# An antibody Fv against a Caudoviricetes coil-containing protein

The starting design was an antibody Fv seated on the loops and adjoining strands of a coil-containing protein from an unclassified Caudoviricetes virus.

Target sequence: MTKHRHYDLIVAKAANMDLVVFIKLGDQWQVTGCHDNQVINIASHYDYFLCLHQHKEACLHWLKGGEIECLEGGTWLPFRRSHEWKKEAAVMNPTTKIRIKPKKEKRWIAYNRTTGSTYGTFDTKEVCEGYHPEHQHIEIEAEV

Starting design: VH: QVQLQESGAELVRPGASVKLSCKASGYTSKHADMNWVKQRPGQGLEWIGNIETDTGYINYNQKFKDKATLTVDKSSNTAYIQLSSPTSEDSAVYYCTRSEKEYHYWGQGTTLTVSA VL: DIQLTQSPALMSASPGEKVTMTCSASSSVLFVYWYQQKPRSSPKPWIYLTSKLNSGVPARFSGSGSGTSYSLTISSMEAEDAATYYCQQESASSVTFGGGTKLELK

All structures and binding effects described here came from computation rather than measurement. Numbering runs sequentially along each chain, without a standard antibody scheme.

The heavy-chain CDR-H1 and CDR-H2 loops lay against target Lys3, His4, Arg5, Ser44 and His45, while CDR-H3 reached His45, Leu25 and Gly26. Light-chain Phe31 and Leu49 covered target Leu25, and light-chain Tyr33 and Glu90 hydrogen-bonded to target Tyr46. Each design was built from the best one so far, the incumbent, and compared with it.

## The target's N-terminus and the Leu25–Tyr46 patch

The first design combined heavy-chain Y57T and E102R, and predicted binding was greatly diminished. Tyr57 in CDR-H2 had rested on target Lys3 and His4, while Glu102 in CDR-H3 lay against target Leu25 and hydrogen-bonded to the Gly26 backbone. No reliable pose emerged, and the loss could not be assigned to either the smaller side chain or the charge reversal.

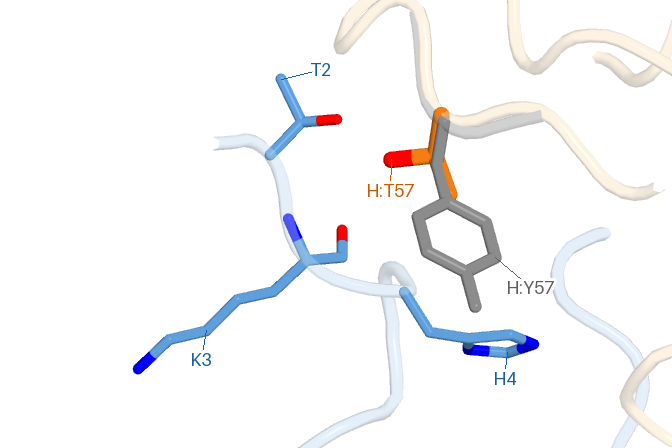
Heavy-chain Y57T, laid onto the earlier design's pose near target Thr2, Lys3 and His4, with the old side chain gray, the new one orange and target residues blue. Throughout, dashed lines are the polar contacts of just the one model drawn; some don't hold up in repeat predictions, and the text doesn't count them.

Set against the incumbent, light-chain L49F was predicted to be inferior. The CDR-L2 phenylalanine kept leucine's contact with target Leu25 and reached Tyr46 too. However, light-chain Glu90 stopped packing against that tyrosine, and light-chain Ala92 lost its backbone hydrogen bond to target His4. The larger ring may have crowded the patch.

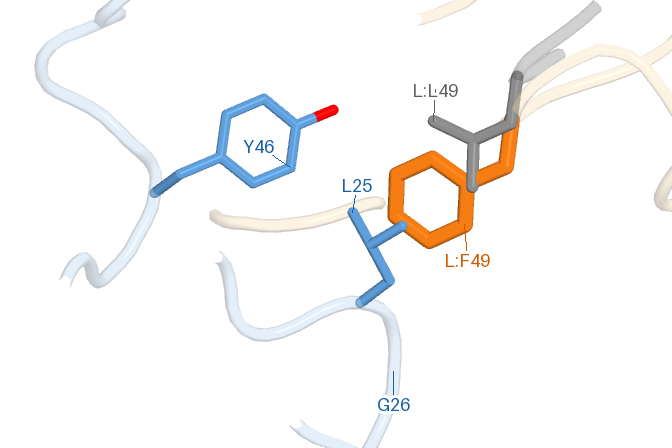
Light-chain L49F with target Leu25, Gly26 and Tyr46.

Light-chain Y33F improved predicted binding and became the incumbent. Removing the hydroxyl sacrificed a hydrogen bond to target Tyr46, which the CDR-L1 ring now only grazed, and the light-chain Ala92 bond to target His4 also went. In exchange, heavy-chain Lys101 settled against Tyr46, bonded to it through its own backbone, and bonded to the target Gly26 backbone. Losing the hydroxyl plausibly let CDR-H3 seat better.

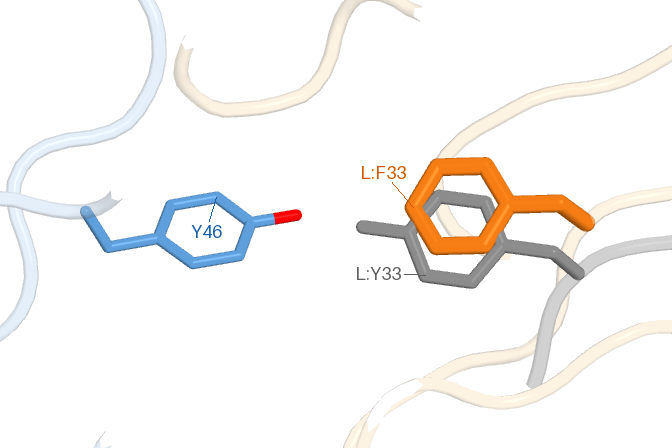
Light-chain Y33F beside target Tyr46.

## The heavy-chain loops over His45 and Arg5

With heavy-chain E100S, computed binding fell sharply, and the complex could not be placed with confidence. Glu100 had only brushed target His45, so direct contacts did not explain the loss. It may have supported the shape of CDR-H3.

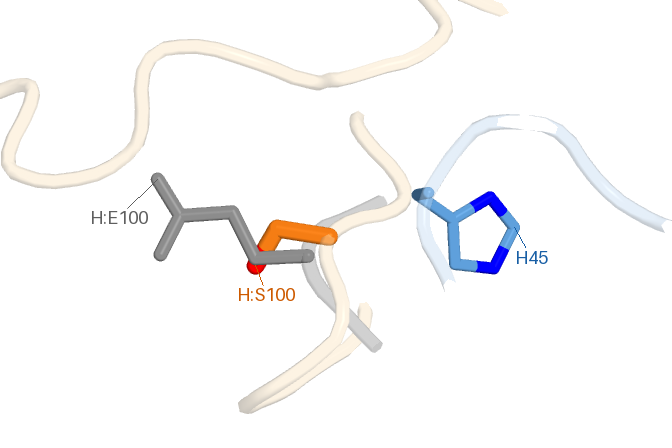
Heavy-chain E100S near target His45.

Heavy-chain A32G ranked about level with the incumbent for predicted binding and was not kept. The CDR-H1 alanine had scarcely reached target His45, and glycine made no consistent contact, so the methyl group appeared dispensable.

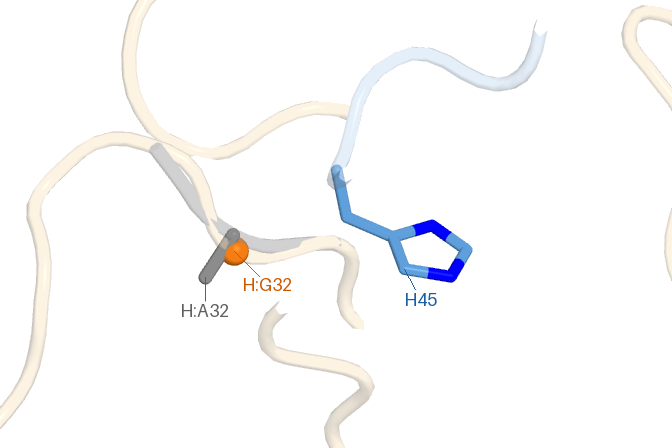
Heavy-chain A32G near target His45.

Next came heavy-chain Y57D, which diminished modelled binding. Tyrosine had by now lain across target Thr2, Lys3 and His4, whereas aspartate only skimmed them. Heavy-chain Thr55 gained contact with target Arg5, without making up the difference. Despite the nearby positive charges, this position seemed to need nonpolar surface more than a short carboxylate.

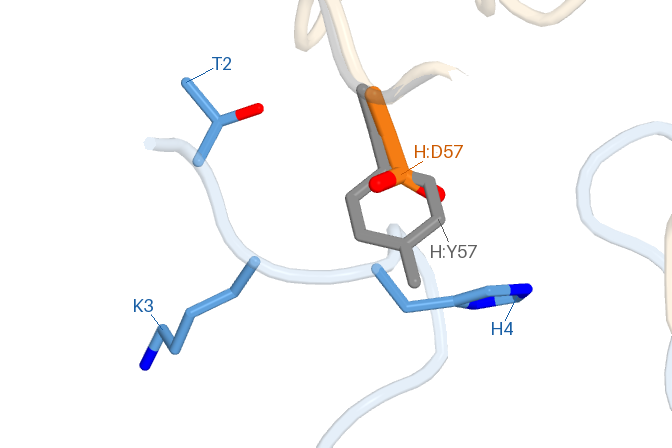
Heavy-chain Y57D with target Thr2, Lys3 and His4.

The design pairing heavy-chain T55N and S99N was predicted to be inferior to the incumbent. Asn55, like threonine, merely brushed the target's N-terminus, and Asn99 lost the serine's close fit against target His45. Heavy-chain Lys101 gave up a backbone hydrogen bond to His45, and heavy-chain Tyr57 came off target Lys3, although light-chain Ala92 gained a backbone bond to target Asn41. Either mutation could have been responsible.

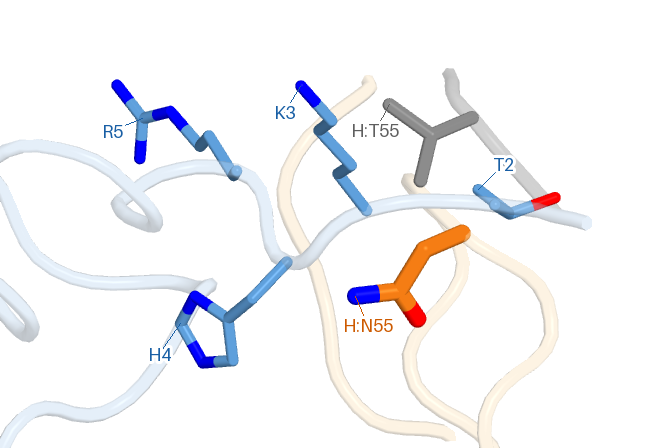
Heavy-chain T55N with target Thr2, Lys3, His4 and Arg5.

Heavy-chain H31Y had essentially no effect on predicted binding and was set aside. Tyrosine preserved the packing against target Arg5 but not histidine's hydrogen bond, while light-chain Ser93 gained a bond to the target Ser44 backbone. Either ring apparently served beside the arginine.

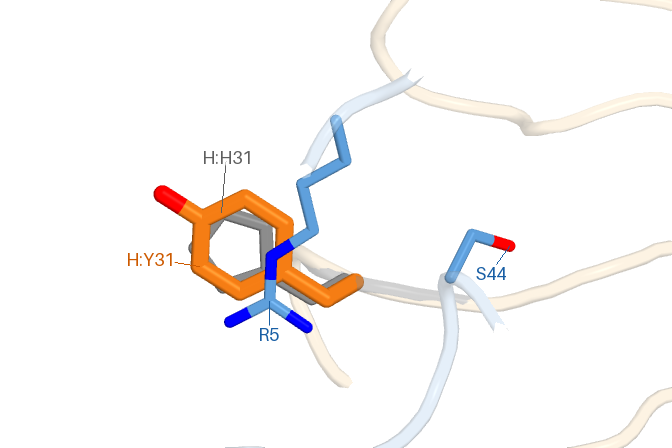
Heavy-chain H31Y with target Arg5 and Ser44.

Heavy-chain Y57L together with S99L sent computed binding far below the incumbent's. The original residues had contacted the target's N-terminus and His45, respectively, and the double mutant gave no trustworthy pose. Leucine may have been too bulky for the serine's place, but this design alone could not separate the mutations.

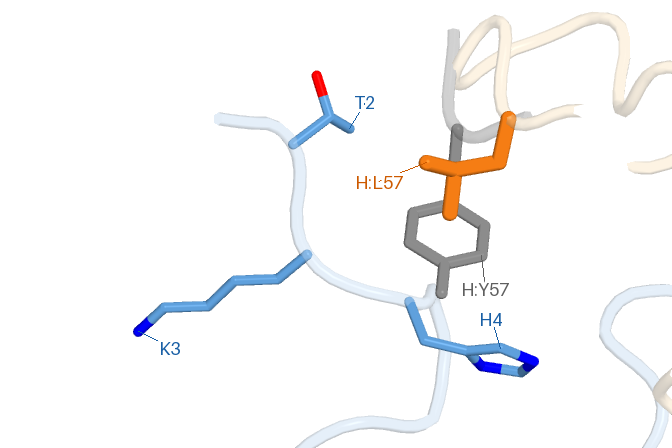
Heavy-chain Y57L near target Thr2, Lys3 and His4.

Heavy-chain D33Y ranked below the incumbent in predicted binding. The CDR-H1 aspartate had hydrogen-bonded to target Ser44; tyrosine packed against Ser44 and His45 instead. Heavy-chain Ser99 lost its hold on His45, heavy-chain Lys101 its main-chain pairing with that residue, and heavy-chain Tyr57 its contact with target Lys3. Light-chain Ala92 gained contacts with target Asn41 and Ala43, suggesting that the ring had shifted the Fv at the expense of CDR-H3.

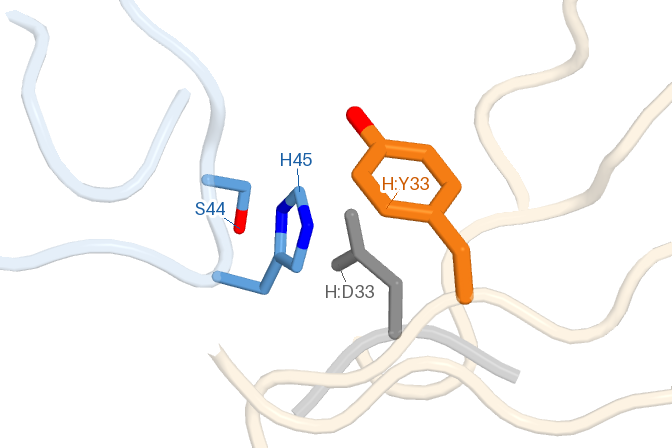
Heavy-chain D33Y with target Ser44 and His45.

## The light chain from Leu25 to His35

Light-chain L49K greatly diminished predicted binding, leaving no dependable pose. Leucine had made a hydrophobic contact with target Leu25, where burying a charged amine would probably be costly. Taken with the phenylalanine result, this suggested that both size and nonpolar character mattered.

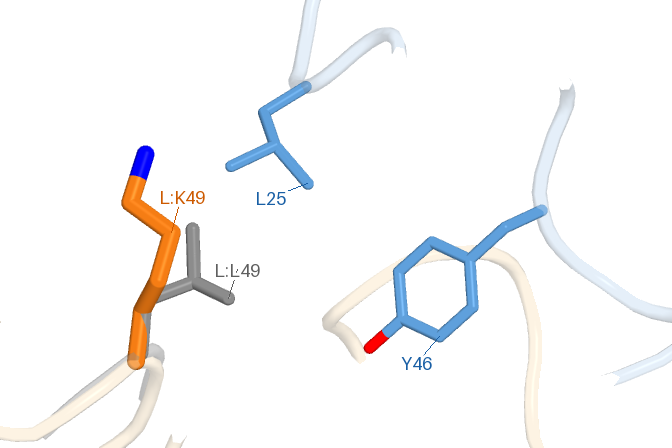
Light-chain L49K near target Leu25 and Tyr46.

Light-chain S28Y was predicted to be superior and took over as the incumbent. The CDR-L1 serine had hydrogen-bonded to target His35, whereas tyrosine packed against it, and light-chain Glu90 gained packing against target His45. A broad aromatic contact was probably worth more here than a small polar one competing with water.

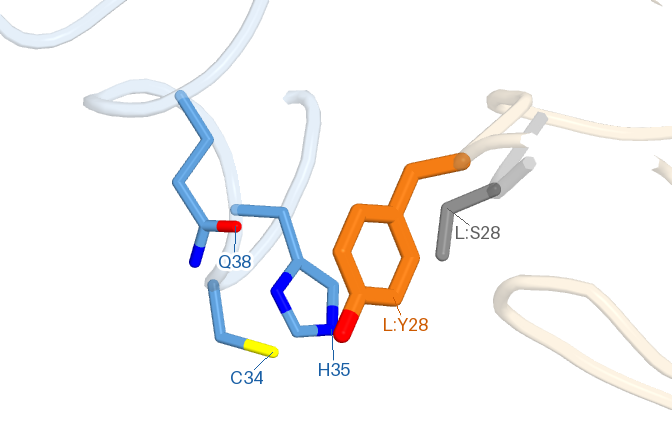
Light-chain S28Y with target Cys34, His35 and Gln38.

Light-chain F33V severely impaired modelled binding. Valine lost even phenylalanine's light touch on target Tyr46, and heavy-chain Lys101 no longer packed there. Heavy-chain Asp33 lost a hydrogen bond to target His45 and heavy-chain Tyr57 left target Thr2, while heavy-chain Glu52 gained contacts with target Arg5 and Ser44. The ring, present in both tyrosine and phenylalanine, probably buttressed the residues that gripped the target.

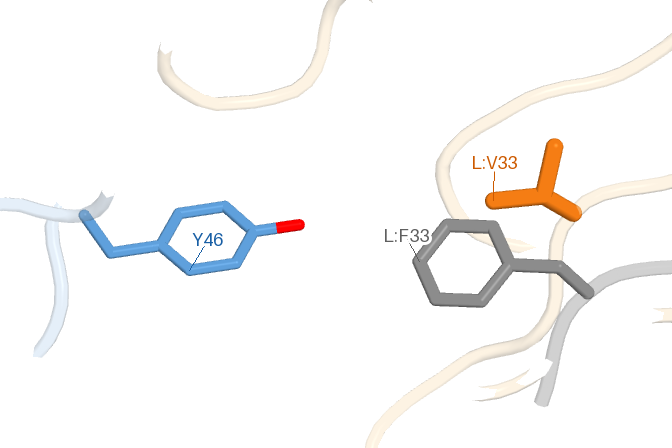
Light-chain F33V near target Tyr46.

## The Val39–His45 loop and its surroundings

With heavy-chain D33S and light-chain A92R together, computed binding rose, and this design became the incumbent. Ser33 still bonded to target Ser44 and packed against His45, though without aspartate's bond to the histidine. In CDR-L3, where alanine had only skimmed the target loop, Arg92 lay along Val39 and Asn41 and hydrogen-bonded to Asn41, as suits a long side chain with a polar tip.

Heavy-chain Glu52 also engaged target Ser44 and light-chain Tyr28 reached target Val39, while heavy-chain Lys101 lost a backbone bond to target His45. Neither mutation was tested alone, so the credit belonged to the pair.

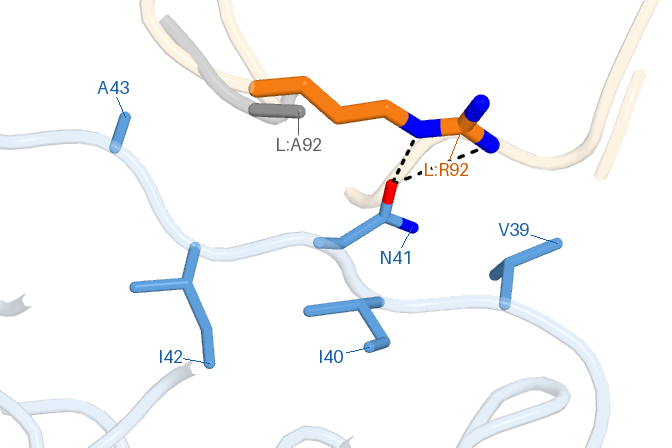
Light-chain A92R with target Val39, Ile40, Asn41, Ile42 and Ala43.

Heavy-chain Y57L alone ranked about equally with the incumbent for predicted binding and was not adopted. Leucine kept the contacts with target Thr2 and His4, losing only Lys3, so an aromatic ring seemed unnecessary. This pointed to S99L in the earlier leucine pair, although the background had since changed.

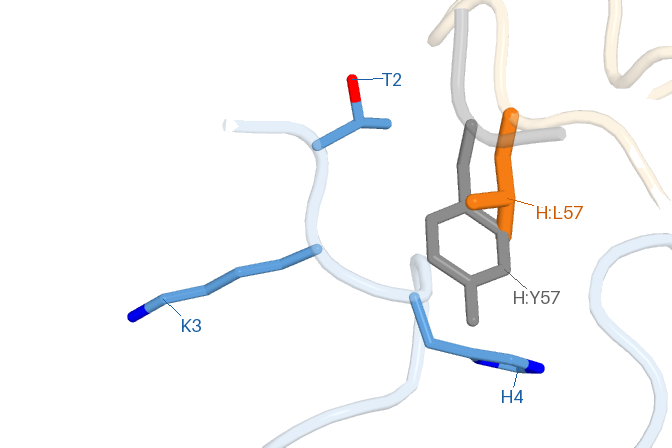
Heavy-chain Y57L with target Thr2, Lys3 and His4.

Light-chain S91A left predicted binding essentially unaffected, and the incumbent stood. Both residues packed against target Asn41 and paired main chain to main chain with target Ile42, which needs no side-chain hydroxyl.

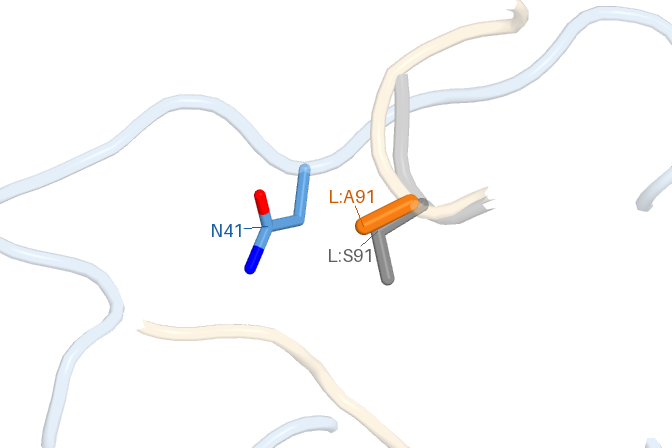
Light-chain S91A beside target Asn41.

## What the target asks of a binder

The best design carried heavy-chain D33S and light-chain S28Y, Y33F and A92R. It was predicted to bind far better than the start, with a confidently modelled interface.

Final design: VH: QVQLQESGAELVRPGASVKLSCKASGYTSKHASMNWVKQRPGQGLEWIGNIETDTGYINYNQKFKDKATLTVDKSSNTAYIQLSSPTSEDSAVYYCTRSEKEYHYWGQGTTLTVSA VL: DIQLTQSPALMSASPGEKVTMTCSASSYVLFVFWYQQKPRSSPKPWIYLTSKLNSGVPARFSGSGSGTSYSLTISSMEAEDAATYYCQQESRSSVTFGGGTKLELK

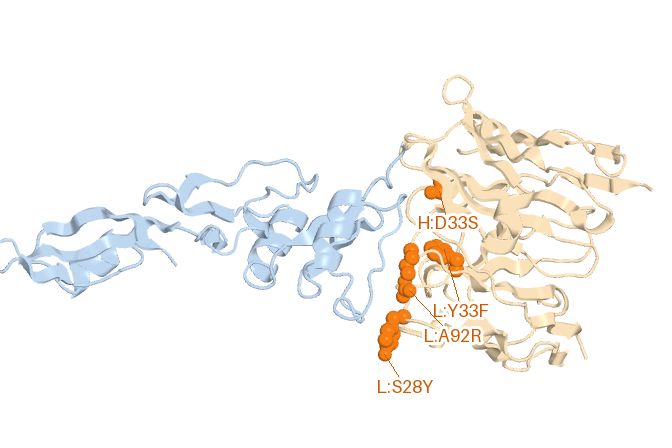
The final complex, with the target pale blue, the binder pale orange and side chains differing from the start as orange spheres.

The predictions favored a close fit around target Ser44, His45 and Tyr46, carried by heavy-chain Ser33, Glu52, Ser99 and Lys101 and light-chain Glu90. They supported small polar residues at heavy-chain 33 and 99, glutamate at heavy-chain 100, and phenylalanine at light-chain 33. Target Leu25 was best met by leucine at light-chain 49, alongside light-chain Phe31 and heavy-chain Glu102.

Around this center, they favored tyrosine at light-chain 28 against target His35 and, together with heavy-chain Ser33, arginine at light-chain 92 against target Val39 and Asn41. The target's N-terminus accepted tyrosine or leucine at heavy-chain 57, and histidine or tyrosine at heavy-chain 31. They argued against bulk beside target His45, lysine or phenylalanine at light-chain 49, aspartate at heavy-chain 57, and shrinking light-chain Phe33 or heavy-chain Glu100, however little those two touched the target.